# Designing a minibinder for a TonB C-terminal domain

The covered surface is a stretch of exposed β-strands and connecting loops on a TonB C-terminal domain-containing protein from Oscillatoria sp. FACHB-1406. A 93-residue minibinder pairs with it through the backbones of its own first and fifth strands.

Target, possibly one domain of the protein: MIDSQYSITQNKGSGKIGKLSGSMFINIARKPPLNTHLARELPSNYPPVNIEMQVIVGKGSVRTSLRTPDGQIITATASPGSPANLQGLSKADSWSRLRVKLEALEGSAEQIEYTFTYRE

Starting binder: DDKEFEKLKNIAEKLKKEYGFEFVLINMIKLENGKTVYIIVFVSEDGKVYVWTASGDGPMLKKFKKKLDKDKEGYVDIFVNENGNVKVYIFSD

Predicted starting complex, target first:
């Protein structure tokens, strides 16, 4: 074994930074309702990271949420002309998923644009 | 992006007509490496889930064995790994 073995902290440099952005449509008027999580891979033993989630929506309403390290859920809601901005500390779950949730609150949500950023 | 998302909606409408499914999620994801991933999720009336995806490697339609309970909320986990590959998981409460 190995002096040259992998170490998450040794191989990652000074900070874990990542970004996802995208366009989305969600329709929960059809049964069963189906909403979404966006997830990035982050080792489950990695220290908590700062998440920023920005959401705009053209039609309908979208709630975005994240779980803090102590288990609390924090949320923000977007509606037309009223963007959601959610910031908070979070950590990966036991399946190495750093997650945020997006939920349509009524019928459908259209013209959704989101940016999911995380930083050590 | 508007034009590209409209193309994705058109694909969803074609697949809806071809298979008789309702689409419930359309997601166009731009990854850090510049790659774009396209995801459409369909649910049949009896709760079967189908996922269409496309990226630089071509399109793929996958049927999930899991059947959603119509009385419970369901979730699509769109998981992007450290290499930029996308996996989709379906679960319900």
């Amino acid at each position: 074994m190995i002096d040259s073995q992998y170490s998450i902290t040794q191989n990652k440099g000074s900070g874990k930074i990542g970004k996802l952005s995208g366009s989305m449509f969600i329709n929960i008027a059809r049964k069963p309702p189906l909403n979404t999580h966006l997830a990035r891979e982050l080792p489950s033993n990695y220290p908590p990271v700062n998440i920023e989630m920005q959401v705009i929506v053209g039609k309908g309403s979208v709630r975005t949420s994240l779980r803090t390290p102590d288990g609390q859920i924090i949320t923000a809601t977007a509606s037309p002309g009223s963007p959601a901005n959610l910031q908070g500390l979070s950590k990966a779950d036991s399946w190495s998923r750093l997650r945020v949730k997006l939920e349509a609150l009524e019928g459908s949500a259209e013209q959704i644009e989101y940016t999911f950023t995380y930083r050590e | 992006d508007d034009k590209e998302f409209e193309k994705l909606k058109n694909i969803a409408e074609k697949l809806k007509k071809e298979y008789g499914f309702e689409f419930v999620l359309i997601n166009m994801i731009k990854l850090e490496n510049g790659k774009t991933v396209y995801i459409i999720v369909f649910v049949s009336e009896d709760g079967k889930v189908y996922v269409w995806t496309a990226s630089g490697d071509g399109p793929m339609l996958k049927k999930f064995k899991k059947k959603l309970d119509k009385d419970k909320e369901g979730y699509v986990d769109i998981f992007v790994n450290e290499n930029g590959n996308v996996k989709v998981y379906i679960f319900s409460d």

Every structure here, and every gain, loss or tie, is computed rather than measured. Each candidate carries substitutions in the parent sequence, the best binder so far.

## The two paired strands

Problem. Would a candidate with isoleucine 26 to tyrosine, aspartate 69 to glutamate and asparagine 81 to aspartate be preferred over the parent sequence?

Solution. No, the parent is predicted to bind better. First-strand Tyr26 keeps its hold on target Phe25, and loop Glu69 bonds to target Arg30's backbone. Fifth-strand Asp81 leaves target Glu41 as the pose shifts, possibly through charge repulsion.

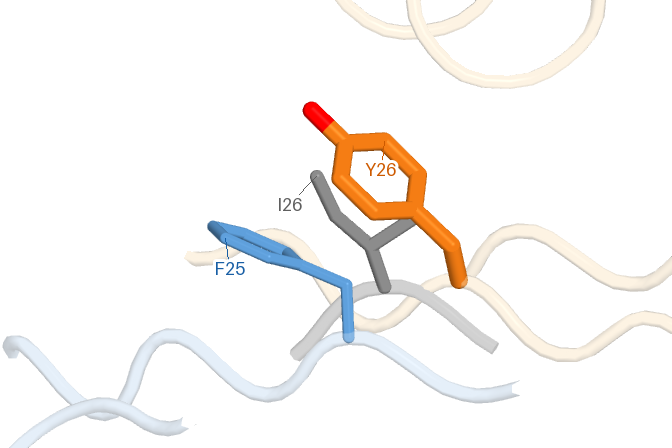
Isoleucine 26 to tyrosine beside target Phe25, with the old side chain gray, the new orange and target residues blue. Dashes in these pictures mark polar contacts in a single prediction; the description keeps to bonds found in a majority of the models.

Problem. How do valine 24 to alanine, isoleucine 26 to valine and asparagine 81 to threonine alter recognition?

Solution. Predicted recognition is essentially unchanged. Ala24 gives up packing against target Arg30 and Leu34, and Thr81 trades target Glu41 for Arg40's backbone. Both smaller first-strand residues keep their backbone hydrogen bonds, which may matter more than bulk.

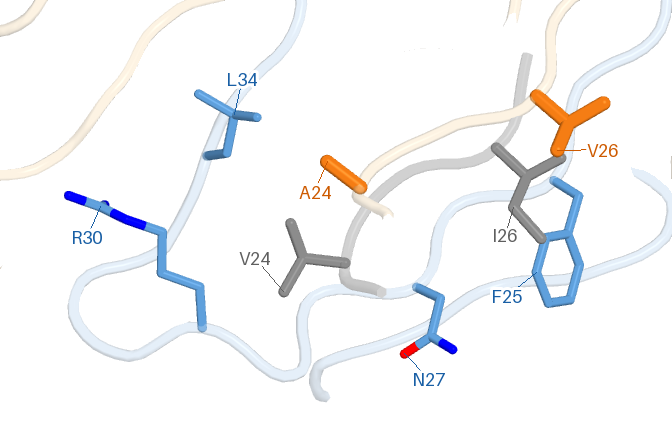
Valine 24 to alanine and isoleucine 26 to valine, with target Phe25, Asn27, Arg30 and Leu34.

Problem. Does a candidate with glutamate 32 to aspartate, aspartate 77 to asparagine and isoleucine 78 to lysine hold on more tightly?

Solution. Seemingly not; its predicted grip loosens. Loop Asp32 still pairs with target Arg40, but two fifth-strand positions disengage. Neutral Asn77 loses target His37 and the salt bridges to Arg97 and Arg99, while charged Lys78 loses backbone pairing and hydrophobic target Leu38.

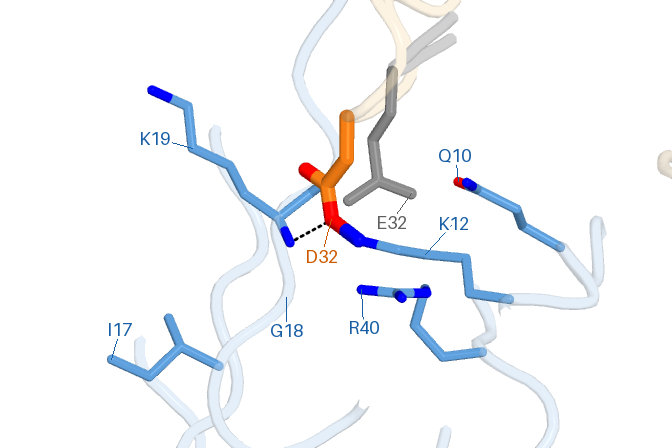
Glutamate 32 to aspartate near target Gly18, Lys19 and Arg40.

Problem. Is binding gained or reduced with asparagine 27 to glutamine, glutamate 73 to aspartate and aspartate 77 to threonine?

Solution. Reduced, by prediction. First-strand Gln27 preserves the hydrogen bond to target Tyr114. Loop Asp73 swaps one acidic target neighbour, Glu103, for another, Asp3. Uncharged Thr77 only grazes target Arg97, making the lost salt bridges a plausible cause.

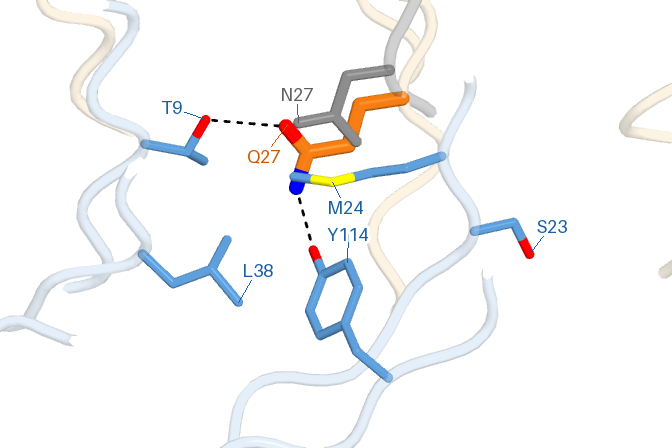
Asparagine 27 to glutamine near target Met24 and Tyr114.

## Strand ends and adjoining loops

Problem. Do glutamate 45 to aspartate and leucine 68 to aspartate, both in loops, hurt or help?

Solution. They hurt predicted binding. Glu45 hardly reached the target, but Leu68 lay against target Pro32 and Leu34, a nonpolar patch ill suited to a carboxylate. Neither aspartate makes steady contact, and the pose shifts.

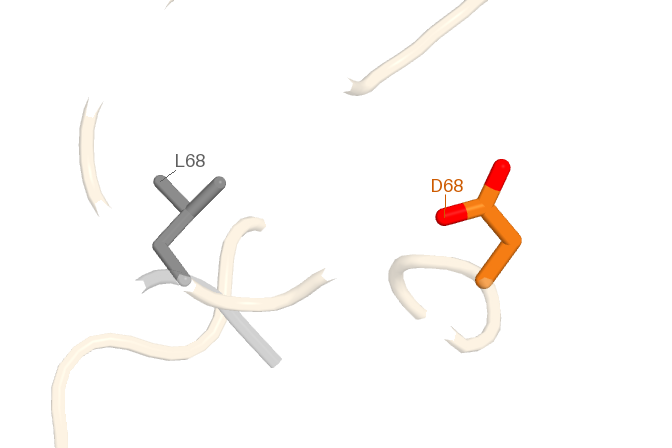
Leucine 68 to aspartate, with the old binder laid onto the new pose.

Problem. What do glutamate 22 to lysine and isoleucine 26 to arginine do to affinity?

Solution. Nothing meaningful; predicted affinity holds steady. Lys22 leaves the similarly charged target Arg30, while Arg26 keeps its backbone pairing and packing with target Phe25. Binder Phe23 and Leu25 find target Ile28 in the shifted pose, perhaps compensating.

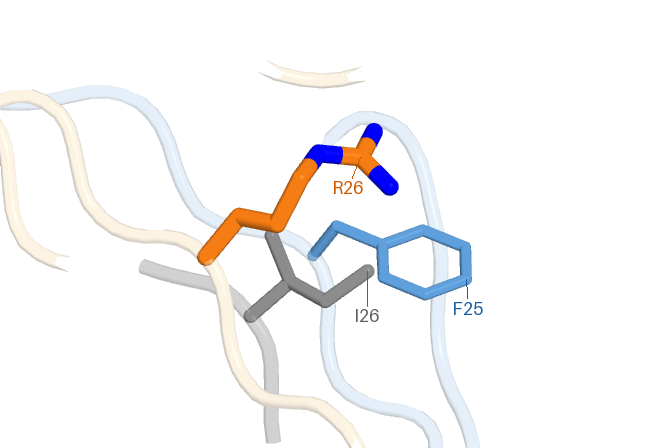
Isoleucine 26 to arginine beside target Phe25.

Problem. Would leucine 25 to threonine with glycine 74 to leucine be preferred over the parent sequence?

Solution. No, modelled binding favors the parent. First-strand Thr25 bonds to target Phe25's backbone but abandons Met24 and Thr36. Fifth-strand Leu74 reaches target Leu34 yet loses glycine's backbone bond to Pro33. Binder Asn27 also loses target Tyr114, leaving several possible causes.

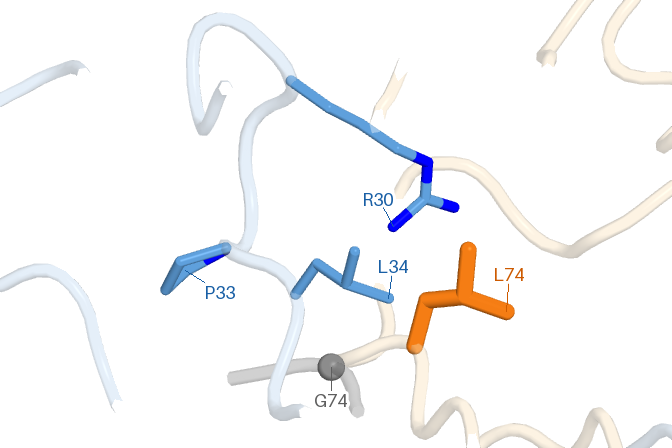
Glycine 74 to leucine near target Arg30, Pro33 and Leu34.

Problem. How do aspartate 69 to glycine, lysine 72 to alanine and isoleucine 78 to lysine alter recognition?

Solution. Predicted recognition worsens sharply. The two loop residues give up only glancing contacts around target Pro32. Lys78 again forfeits backbone bonds to target His37 and Ala39 and packing on Leu38, so it is the likeliest cause, though never tested alone.

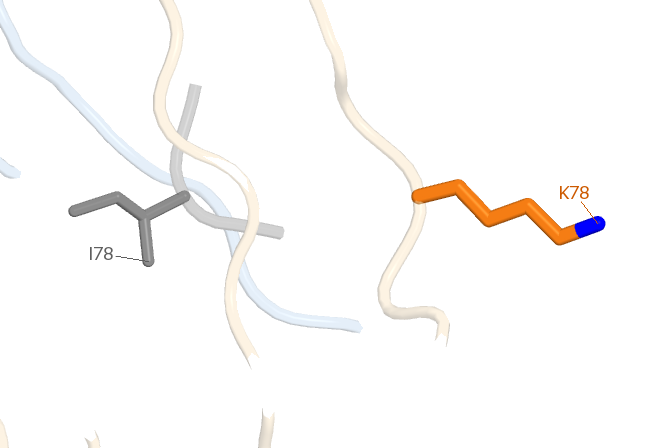
Isoleucine 78 to lysine, with the old binder laid onto the new pose.

Problem. Does a candidate with methionine 28 to glutamate, tyrosine 75 to aspartate and isoleucine 78 to leucine hold on more tightly?

Solution. Seemingly not; its predicted grip is far looser, and no reliable pose emerges. In the parent, Met28 lies against target Ser23, Tyr75 against Asn35, His37 and Lys101, and Ile78 against Leu38. The replacements favor β-structure less and might unsettle both strands.

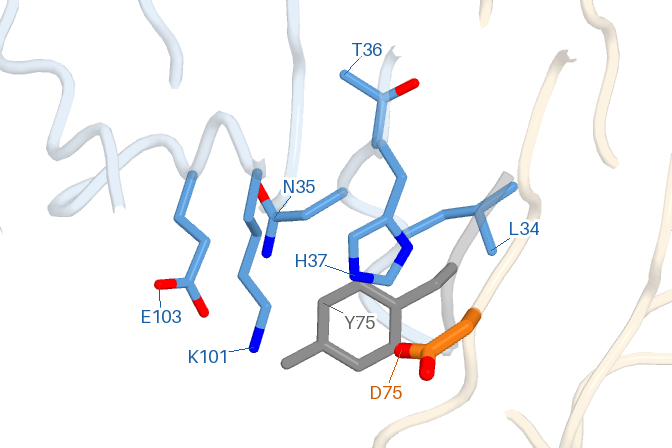
Tyrosine 75 to aspartate, laid onto the earlier pose, near target Asn35, His37 and Lys101.

## Around target Arg97

Problem. Is binding gained or reduced with glutamate 32 to arginine and phenylalanine 79 to tyrosine?

Solution. Neither, by prediction. Loop Arg32 loses target Lys19 and the salt bridge to Arg40, as a reversed charge might. Fifth-strand Tyr79 gains a hydrogen bond to target Arg97 but stops packing on Arg40 and Glu41. These effects may offset.

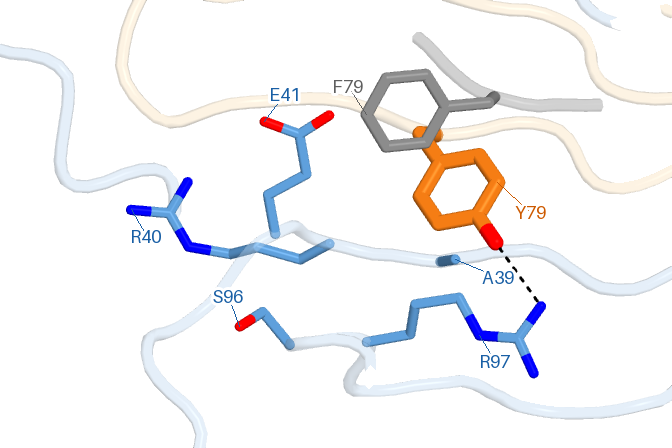
Phenylalanine 79 to tyrosine near target Ala39, Arg40, Glu41 and Arg97.

Problem. Do leucine 25 to glutamine and phenylalanine 79 to leucine hurt or help?

Solution. They help predicted binding, and this candidate becomes the parent sequence. Gln25 still packs on target Met24, while its amide turns packing on target Thr36 into a hydrogen bond. Leu79 keeps phenylalanine's target partners, Ala39, Arg40, Glu41 and Arg97, so a ring seems unnecessary. Either substitution could supply the gain.

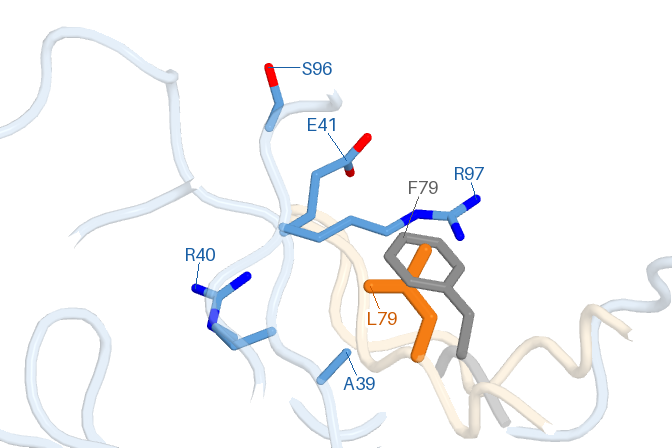
Phenylalanine 79 to leucine near target Ala39, Arg40, Glu41 and Arg97.

Problem. What do aspartate 77 to glutamate, valine 86 to leucine and valine 88 to serine do to affinity?

Solution. They greatly lower predicted affinity, and the binder docks differently. The longer Glu77 retains target Arg97 but loses His37 and Arg99 and approaches acidic Glu41. Both sixth-strand valines had brushed the target's N-terminal segment; Leu86 now meets target Trp95, and Ser88 has no steady partner.

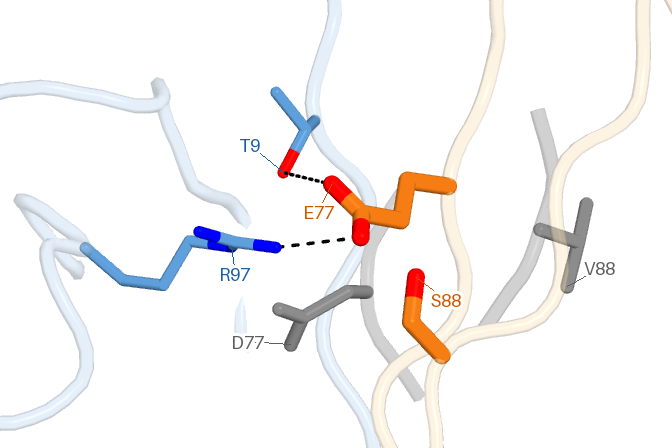
Aspartate 77 to glutamate and valine 88 to serine, with target Thr9 and Arg97 and the old binder laid onto the new pose.

## The first strand and flanking loops

Problem. Would asparagine 27 to alanine with lysine 67 to glutamate be preferred over the parent sequence?

Solution. No, the parent is predicted to bind far better. Ala27 keeps target Met24 but loses both packing and hydrogen bonding with Tyr114. Loop Lys67 had only grazed target Ile2, so the missing amide is the likelier explanation.

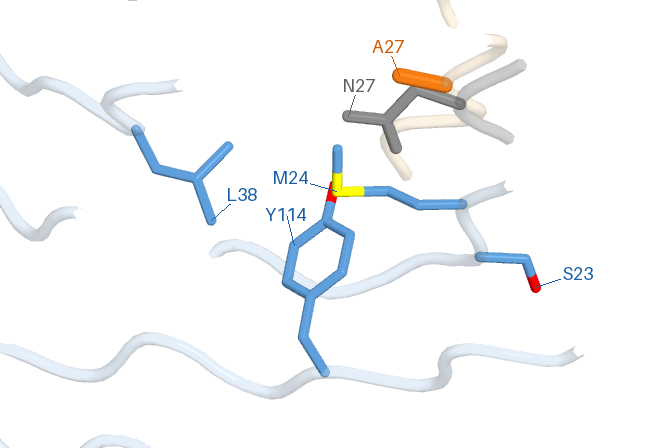
Asparagine 27 to alanine near target Met24 and Tyr114.

Problem. How do isoleucine 29 to phenylalanine and leucine 68 to phenylalanine alter recognition?

Solution. Predicted recognition worsens. First-strand Phe29 keeps target Leu20, while loop Phe68 keeps target Leu34 but loses Arg30. Binder Glu73 also loses a salt bridge to target Lys101. The rings gain no partners and may fit less well.

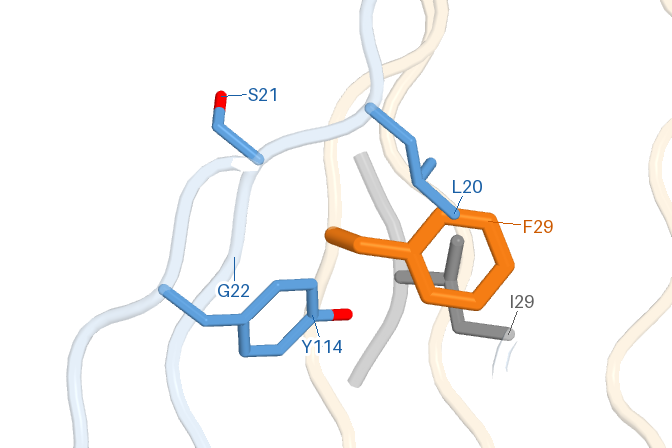
Isoleucine 29 to phenylalanine near target Leu20 and Tyr114.

Problem. Does a candidate with glutamate 32 to aspartate and glycine 74 to valine hold on more tightly?

Solution. Seemingly not; its modelled grip loosens. Asp32 preserves the contacts with target Lys19. Val74, like leucine earlier, gains target Leu34 but loses the backbone bond to Pro33, suggesting that this strand end needs glycine's conformational freedom.

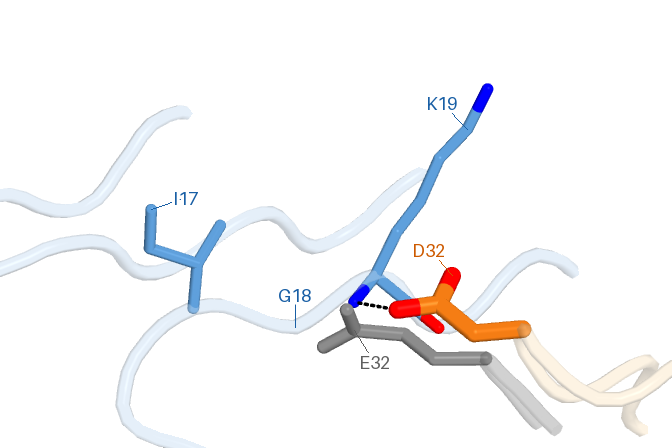
Glutamate 32 to aspartate near target Ile17, Gly18 and Lys19, with the old binder laid onto the new pose.

Problem. Is binding gained or reduced with phenylalanine 64 to tyrosine, lysine 72 to tryptophan and isoleucine 90 to aspartate?

Solution. Reduced, by prediction. Loop Trp72 trades target Arg30 for a broad patch including His37, Arg99 and Lys101. However, the pose shifts, loop Tyr64 leaves target Asp3 and Ser4, and sixth-strand Asp90 loses a faint N-terminal contact. The new packing apparently fails to compensate.

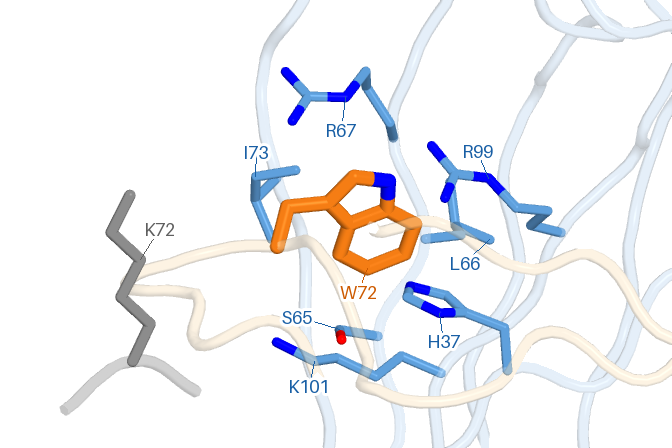
Lysine 72 to tryptophan near target His37, Arg99 and Lys101, with the old binder laid onto the new pose.

## Side chains along the sheet

Problem. Do valine 37 to methionine and valine 43 to methionine, both in the second strand, hurt or help?

Solution. Neither, in the prediction. Met37 leaves target Ile8 and Thr9, while Met43 settles against target Arg30, which binder Leu68 loses. These contacts appear dispensable or interchangeable.

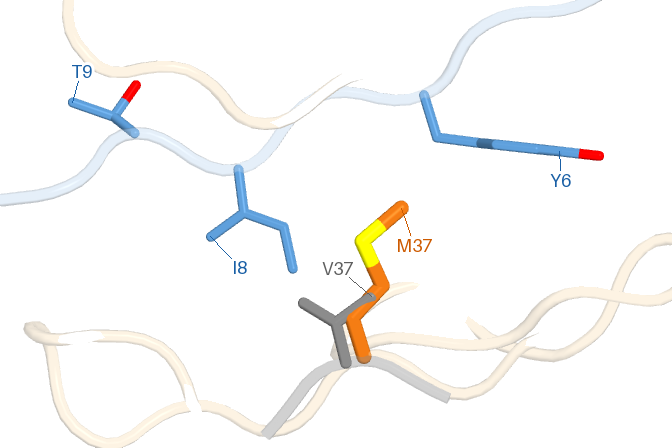
Valine 37 to methionine near target Tyr6, Ile8 and Thr9.

Problem. What do isoleucine 26 to valine, methionine 28 to lysine and leucine 79 to valine do to affinity?

Solution. They raise predicted affinity and are carried forward. Val26 retains target Phe25, Lys28 keeps only the backbone bond to target Ser23, and Val79 keeps target Ala39, Glu41 and Arg97. In the binder's helix, Lys9 gains a salt bridge to target Glu110, and Glu13 reaches target Phe25. Valine's preference for strands may contribute, but no substitution is isolated.

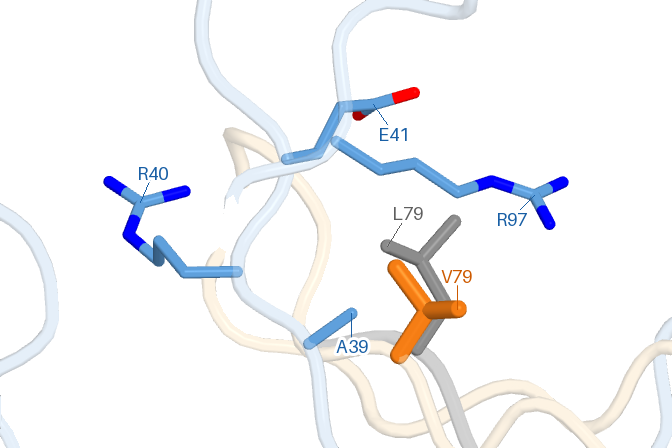
Leucine 79 to valine near target Ala39, Arg40, Glu41 and Arg97.

## The whole interface

This last candidate is the best overall, carrying Gln25, Val26, Lys28 and Val79. Its modelled interface is confident, and its predicted binding far exceeds the starting binder's.

Final binder: DDKEFEKLKNIAEKLKKEYGFEFVQVNKIKLENGKTVYIIVFVSEDGKVYVWTASGDGPMLKKFKKKLDKDKEGYVDIVVNENGNVKVYIFSD

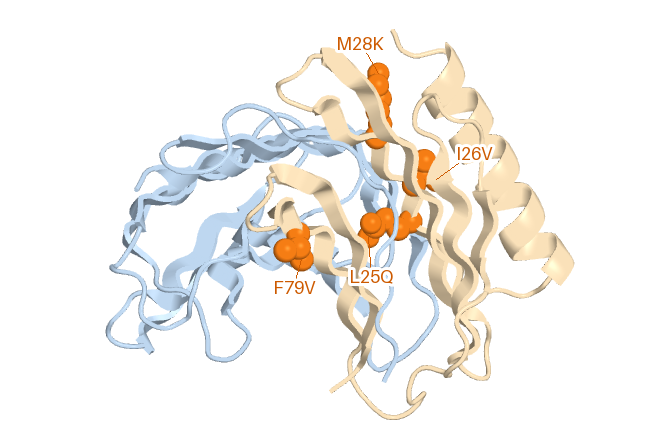
The final complex, target pale blue and binder pale orange, with side chains that differ from the start as orange spheres.

The predictions favor keeping both backbone pairings: the binder's first strand along target Ser21 to Asn27, and its fifth along target Pro33 to Glu41. On the first, they favor binder Gln25 for target Thr36 and Asn27 for target Tyr114, while position 26 tolerates varied side chains. On the fifth, they favor Gly74, Asp77 facing target His37, Arg97 and Arg99, hydrophobic Ile78 against target Leu38, and a compact aliphatic residue at 79.

Because substitutions came in groups, individual preferences remain inferences. The predictions discourage a side chain at binder position 74, neutralizing or lengthening Asp77, removing the amide at 27, and placing charge at 68 or 78, where the target offers nonpolar surface.